Client: The target is an alpha-isopropylmalate synthase regulatory domain-containing protein from Bacillaceae.

Target sequence: MKYYSDNFYELIDLQVISNPIFPSASVKIKKGNQIFMSSTFGSGPIDALYSSIKEIIDLDIKLLEYKIRSVSRGKEALGKVKLQVDYKGEKYIAKTTDTDVIKSSALAYINVVNSNVVGNLLPV

Starting nanobody, numbered sequentially along the chain: EVQLQESGGGLVQAGGSLRLSCAASGRTFSINQYGWFRQAPGKEREFVAEIYVGIPSTYYADSVKGRFTISRDNAKNTVYLQMNSLKPEDTAVYYCAAESSYDEDYAYWGQGTQVTVSS

The two are predicted to dock like this:
Amino acid sequence: MKYYSDNFYELIDLQVISNPIFPSASVKIKKGNQIFMSSTFGSGPIDALYSSIKEIIDLDIKLLEYKIRSVSRGKEALGKVKLQVDYKGEKYIAKTTDTDVIKSSALAYINVVNSNVVGNLLPV
Amino acid sequence: EVQLQESGGGLVQAGGSLRLSCAASGRTFSINQYGWFRQAPGKEREFVAEIYVGIPSTYYADSVKGRFTISRDNAKNTVYLQMNSLKPEDTAVYYCAAESSYDEDYAYWGQGTQVTVSS
């Protein structure tokens, strides 16, 4: 069927409100047969987004670095997100590229969780 | 470390198809994305496509969207590039690349496979 494990998290949907007074985020994430939803406020829209994801993905992951780099290619501007995390003393970097920087930021987090944290625990 | 070996290149007429393969071996558990790049004679290496390990996302250069498809078989540690509707301007050496979670950018590269599209 698929090469993804039932232990992988799947981003189903998100909403981020970048209102200067009340930045907030909501996420919908699937793991196996279960759907989880979370909503939080943050000091900014990306902080709110990652806080919402962390409420669902209960792993001791510490965010070390978050960077966005705009890349222009012809007519299209792209947001490349670089994420560096610490998990149990090991550092992991993941990158994503999307025209939607908010979605790219969420997917970078999911990518590092699935490929480096959950994926390293899967049986061979 | 990680070793990448491309195969499937060759000579094909315009409008034809080719499928490139990239077999990954070694410490592949740390890889979280793969990409294809190409370099025509006298030009800089350019991005073609990328695929992520931990999410079902792919991204393509505008020049190949709708014609090329990147895919992955995790069980075989193999990445594919299906190239359809080939044009003479697709002629290049195609490189498979991988980025580990420890690297700032693509750190592992294959030797490349030549694709030649004739008119």
């Amino acid at each position: 069927m698929k090469y993804y494990s039932d232990n992988f998290y799947e981003l189903i949907d998100l909403q981020v409100i970048s209102n200067p007074i009340f930045p907030s985020a909501s996420v919908k994430i699937k793991k196996g047969n279960q759907i989880f939803m979370s909503s939080t406020f943050g000091s900014g829209p990306i902080d709110a987004l990652y806080s919402s994801i962390k409420e669902i993905i209960d792993l001791d992951i510490k965010l070390l670095e978050y960077k966005i780099r705009s890349v222009s290619r012809g007519k299209e501007a792209l947001g490349k997100v670089k994420l560096q995390v610490d998990y149990k003393g090991e550092k992991y970097i993941a990158k994503t590229t999307d025209t939607d920087v908010i979605k790219s930021s969420a997917l970078a987090y999911i990518n590092v969780v699935n490929s480096n944290v959950v994926g390293n625990l899967l049986p061979v | 470390e990680v070793q990448l070996q491309e195969s499937g290149g060759g000579l094909v007429q315009a409008g034809g198809s080719l499928r490139l393969s990239c077999a990954a071996s070694g410490r592949t558990f740390s890889i979280n994305q793969y990409g294809w790049f190409r370099q025509a004679p006298g030009k800089e290496r350019e991005f073609v496509a990328e695929i992520y390990v931990g999410i079902p996302s792919t991204y393509y250069a505008d020049s190949v969207k709708g014609r090329f498809t990147i895919s992955r078989d995790n069980a075989k540690n193999t990445v594919y590039l299906q190239m359809n509707s080939l044009k003479p301007e697709d002629t290049a050496v195609y490189y498979c690349a991988a980025e580990s979670s420890y690297d700032e950018d693509y750190a592992y590269w294959g030797q490349g496979t030549q694709v030649t599209v004739s008119s």

Consultant: Every structure and binding outcome here is a computational prediction, not an assay result.

Client: After the binder substitution P56W, does predicted binding to the target go down?

Consultant: Yes, predicted binding drops sharply. P56, in CDR2, only grazes target Y4, and with tryptophan there the binder has no reliable placement. A bulky aromatic ring may fit poorly at this point in the loop. The starting design remains the running best.

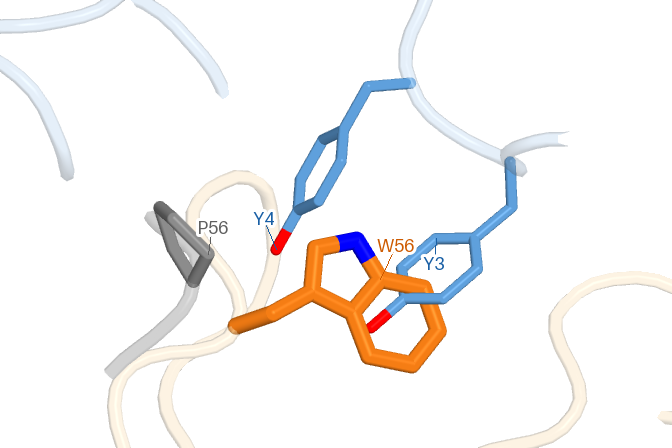
P56W laid onto the earlier pose near target Y3 and Y4, with the old side chain gray, the new one orange and target residues blue. The close-ups each come from a single predicted structure, whose polar contacts are dashed; the description keeps to bonds found in a majority of the models.

Client: Is the E104P design predicted to be a stronger or weaker binder than the running best?

Consultant: Stronger, by prediction. In CDR3, E104 forms a salt bridge with target K82 and a backbone hydrogen bond to target K95. With proline, the pose shifts and that backbone bonds to target R69 instead. Binder N32 moves from target I93 to K95, and binder I55 gains target T96, while binder S101 loses its packing against target Y92 and its backbone pairing with I93. Proline's rigidity may favor this new seating. E104P is carried forward.

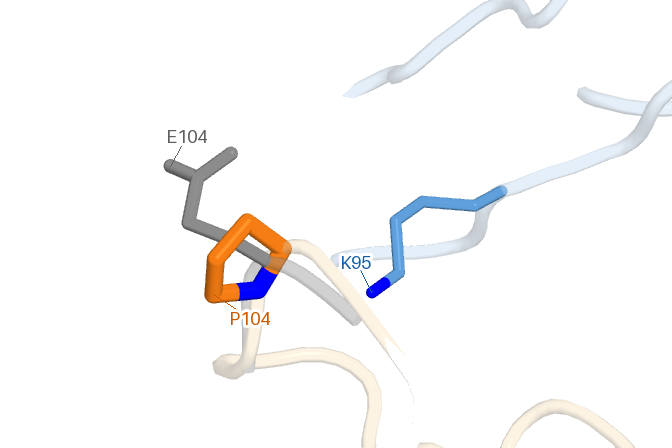
E104P near target K95, with the old binder laid onto the new pose.

Client: True or false: adding D103L would outperform the running best.

Consultant: False, it is predicted to underperform. Either residue at this CDR3 position bonds to target K95 through its backbone, but with leucine, binder Y59 and E99 no longer rest against target D98 and K95, respectively. Aspartate's negative charge plausibly suits the nearby lysine better than a hydrocarbon does.

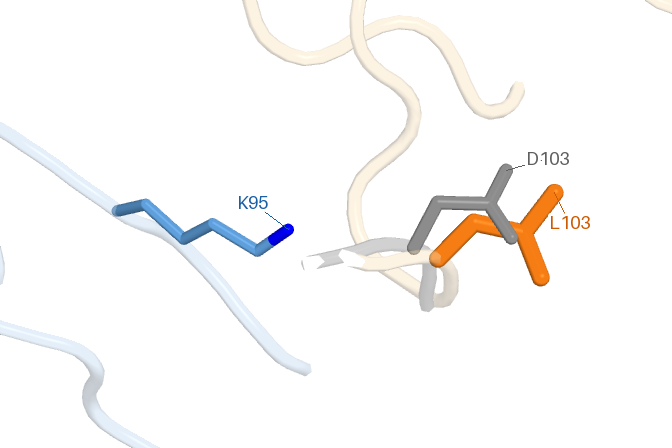
D103L beside target K95.

Client: Would one expect the S57G design to bind less well than the running best?

Consultant: Yes, far weaker binding is predicted. S57 in CDR2 just brushes target L107, and the glycine design finds no dependable pose. So faint a contact doesn't explain the loss, though glycine might make the loop too flexible.

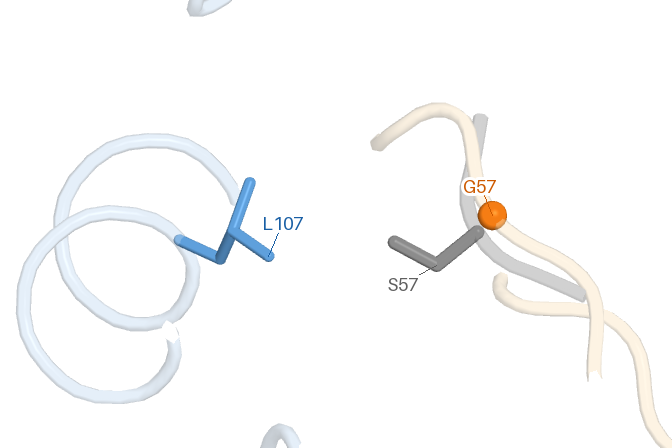
S57G laid onto the earlier pose near target L107.

Client: Does modelled binding fall after G54K?

Consultant: Yes, computed binding falls steeply. The backbone of G54, in CDR2, hydrogen-bonds to target N111 and N114, both helix residues. With lysine, no convincing complex emerges. One possible reason is that its charged tip would be partly buried without a compensating partner.

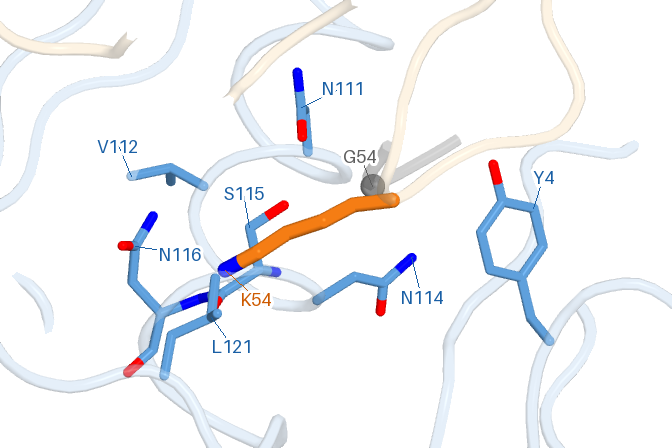
G54K laid onto the earlier pose among target Y4, N111, N114, S115 and L121.

Client: Is Q33L+Y102A stronger or weaker than the running best?

Consultant: Much weaker in the predictions. Beforehand, Q33 in CDR1 hardly reaches target R73, while Y102 in CDR3 lies against target I93. Afterward, the binder's position is uncertain. Stripping the ring away from that hydrophobic strand residue could be costly, but neither substitution appears alone, so the blame can't be assigned.

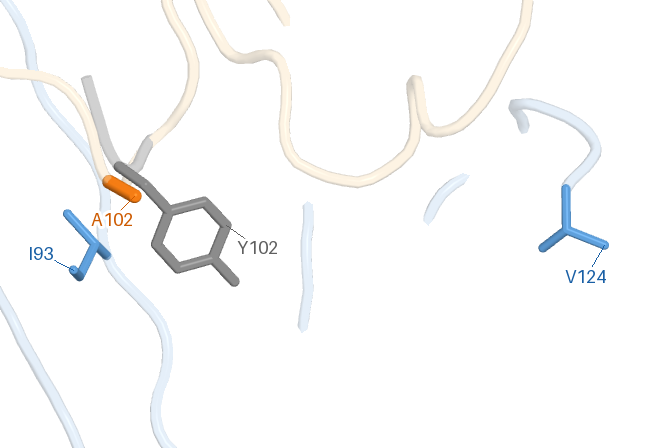
Y102A near target I93 and V124.

Client: True or false: the I55L design would beat the running best.

Consultant: False, its modelled binding is far worse. I55 in CDR2 nestles among target T96, L107, I110 and N111, and its backbone bonds to target Y4. The leucine design has no trustworthy pose. Both side chains are hydrophobic and equal in size, which suggests that this patch, or the loop itself, depends on isoleucine's branching close to the backbone.

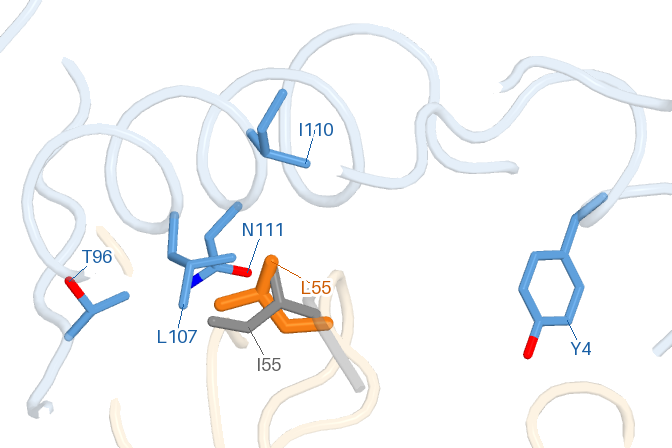
I55L among target Y4, T96, L107, I110 and N111.

Client: Is poorer binding expected from S100T+P104D?

Consultant: Yes, much poorer binding is expected. In CDR3, the backbones of S100 and P104 bond to target K95 and R69, respectively, and the altered binder can't be placed with confidence. Losing proline's constraint or adding threonine's branch might disturb the loop, but these effects can't be separated.

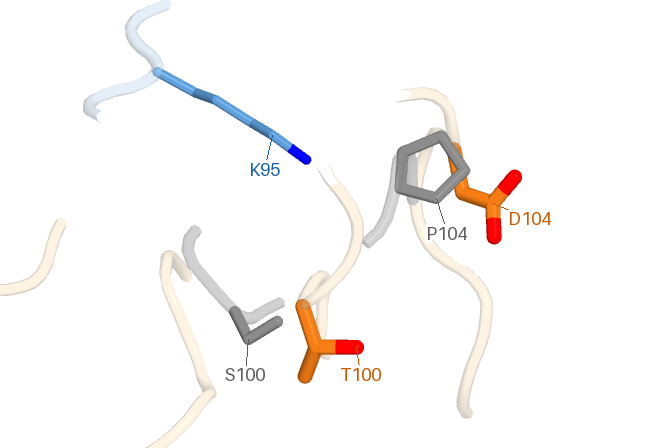
S100T+P104D near target K95.

Client: With S101V, does computed binding go down?

Consultant: No, predicted binding goes up instead. S101 in CDR3 touches target I93 and hydrogen-bonds to its backbone. Valine gives up the bond and keeps the packing, while binder P56 gains contact with target E10. A nonpolar surface against isoleucine seems to be worth more than that hydrogen bond. S101V joins E104P in the running best.

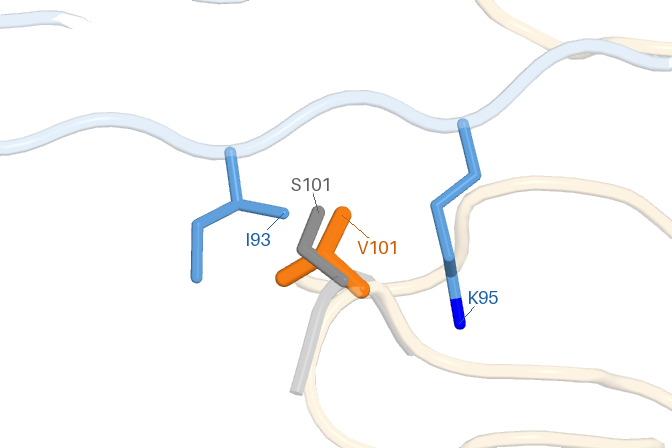
S101V beside target I93 and K95.

Client: Is E99I expected to make a stronger or weaker binder?

Consultant: A far weaker one, as modelled. E99 in CDR3 forms salt bridges with target K80 and K95, whereas isoleucine makes no lasting contact. The pose shifts: binder N32 slips from target K95 back to I93, and binder E50 loses its packing against target R73. New contacts, including binder Y59 against target L78, apparently can't make up for the lost charge pairing.

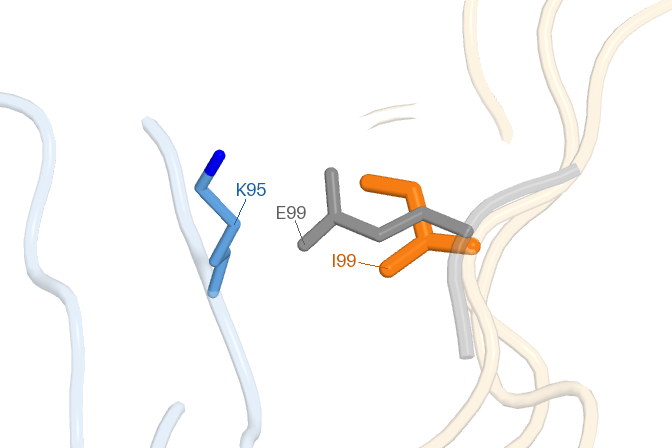
E99I near target K95, with the old binder laid onto the new pose.

Client: True or false: D103N would improve on the running best.

Consultant: False, it is computed to bind less well. The backbone bond from CDR3 to target K95 persists, so the contacts don't explain the decline. Asparagine is close to aspartate in shape but neutral, and since leucine also does worse, the negative charge probably matters here.

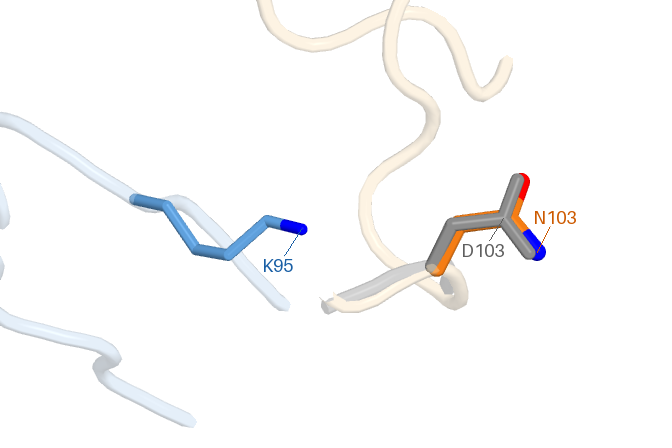
D103N beside target K95.

Client: Would one expect S100A to weaken binding?

Consultant: Yes, weaker binding is predicted. This CDR3 residue keeps its backbone bond to target K95, and binder V101 gains one, but binder E99 stops packing against that lysine. Serine's polar side chain may help organize the loop in a way a methyl group cannot.

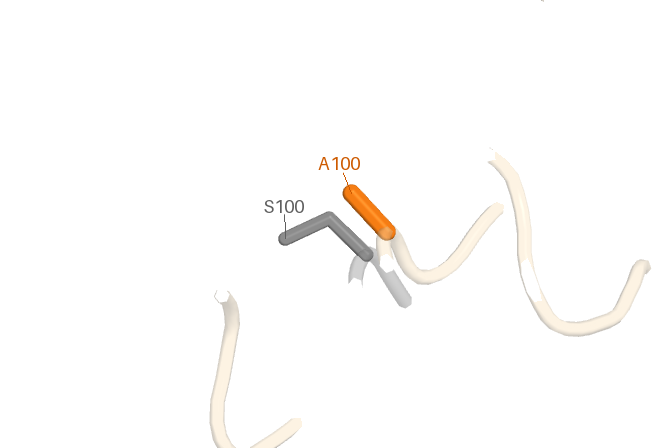
S100A, with no target residue close enough to be drawn.

Client: After G54F+P56R, does modelled binding decrease?

Consultant: No, it is predicted to increase. In CDR2, F54 keeps glycine's backbone bond to target N114 and adds packing against target Y3, F8, S115 and L121, a largely hydrophobic group well suited to a ring. Binder R56 retains proline's contact with target E10 and adds a salt bridge to it. Elsewhere, binder N32 gains a bond to target N111, and binder Y59 trades target T97 and D98 for R73 and L78. Either substitution could be responsible, and both are carried forward.

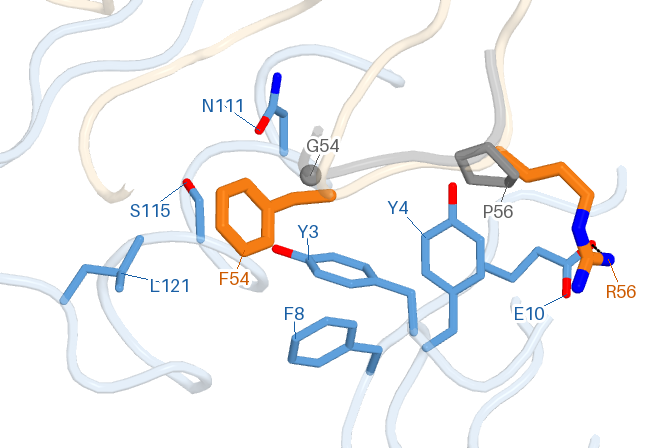
G54F+P56R among target Y3, F8, E10, S115 and L121.

Client: Is the D105M design stronger or weaker than that running best?

Consultant: Weaker, by prediction. D105 in CDR3 forms a salt bridge with R69 on a target strand, while methionine finds no stable partner. The likely cost is the lost attraction to arginine, which a neutral side chain can't supply.

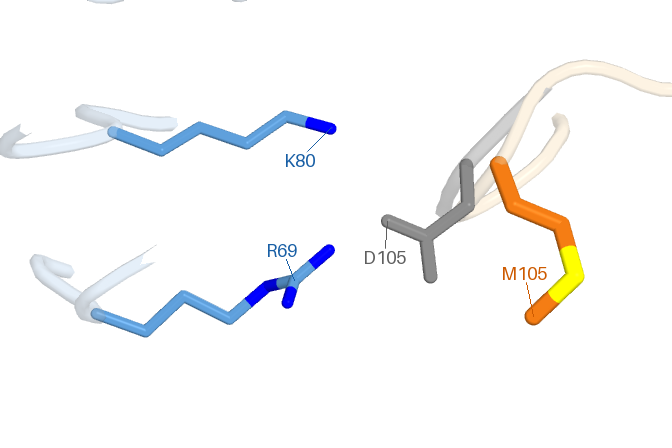
D105M near target R69 and K80.

Client: True or false: S100N would outperform the running best.

Consultant: False, the two are predicted to roughly tie. Asparagine keeps serine's backbone bond from CDR3 to target K95. Given the decline with alanine, a small polar side chain may be what this position needs. The running best keeps serine.

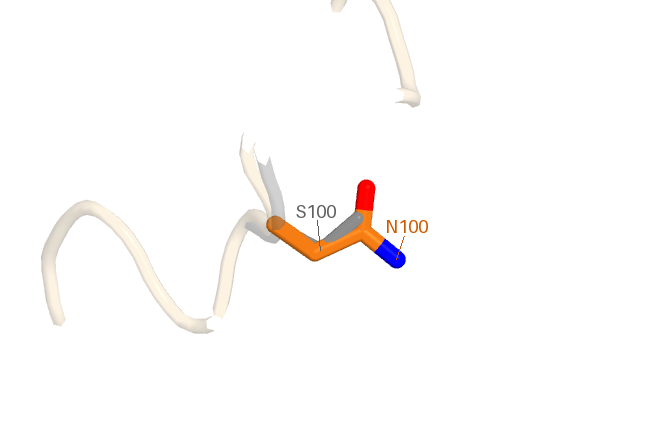
S100N, with no target residue near enough to show.

Client: Is weaker binding predicted with V101Y?

Consultant: No, comparable binding is predicted. Tyrosine in CDR3 preserves valine's contact with target I93, reaches target A94 and L121, and hydrogen-bonds to target N111. Binder R56 also picks up target Y4. These extra contacts bring no clear benefit, so covering target I93 may be what counts. Valine stays.

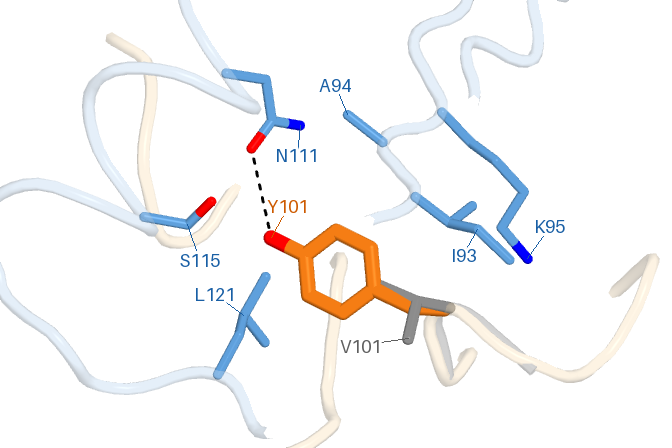
V101Y among target I93, A94, N111 and L121.

Client: Does predicted binding drop after R56Y?

Consultant: Yes, modelled binding drops a long way. Tyrosine in CDR2 lies against target Y4 and E10 but can't form arginine's salt bridge to the latter. Binder N32 and I55 also lose their packing against target K95 and T96, respectively. Together with P56W, this suggests that large aromatics suit the position poorly, and that arginine's charge is useful.

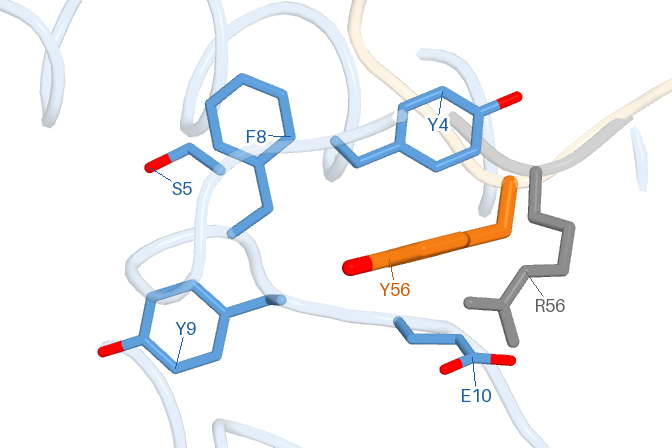
R56Y near target Y4, F8 and E10.

Client: Which design is best overall?

Consultant: The one carrying G54F+P56R+S101V+E104P, which is predicted to bind far better than the start and has a confidently modelled interface.

Its sequence: EVQLQESGGGLVQAGGSLRLSCAASGRTFSINQYGWFRQAPGKEREFVAEIYVFIRSTYYADSVKGRFTISRDNAKNTVYLQMNSLKPEDTAVYYCAAESVYDPDYAYWGQGTQVTVSS

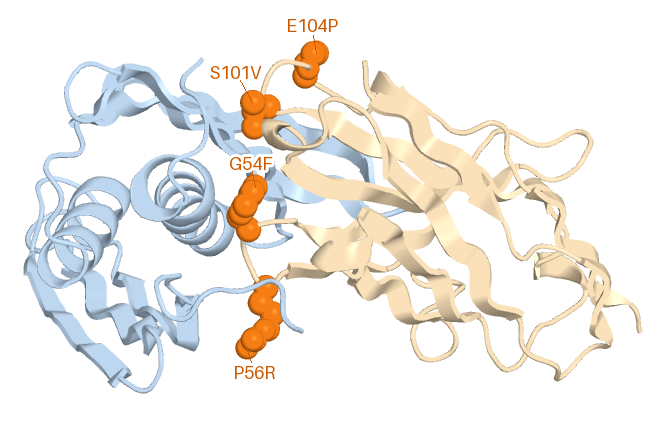
The whole final complex, with the target pale blue, the binder pale orange and side chains that differ from the start as orange spheres.

Client: What does this target want from a binder?

Consultant: In CDR2, the predictions favor isoleucine at 55 against target L107, I110 and N111. They also favor, as a pair, phenylalanine at 54 among target Y3, F8 and L121 and arginine at 56 beside target E10.

In CDR3, they favor acidic residues facing the target's basic strands: binder E99 for target K80 and K95, binder D103 near target K95, and binder D105 for target R69. That loop also does best with serine or asparagine at 100, valine or tyrosine at 101 to cover target I93, and proline at 104.

The predictions argue against neutralizing those binder acids, and against lysine at 54, leucine at 55, large aromatics at 56, glycine at 57 and alanine at 100. Q33L+Y102A and S100T+P104D are disfavored as pairs, with each substitution's share unknown.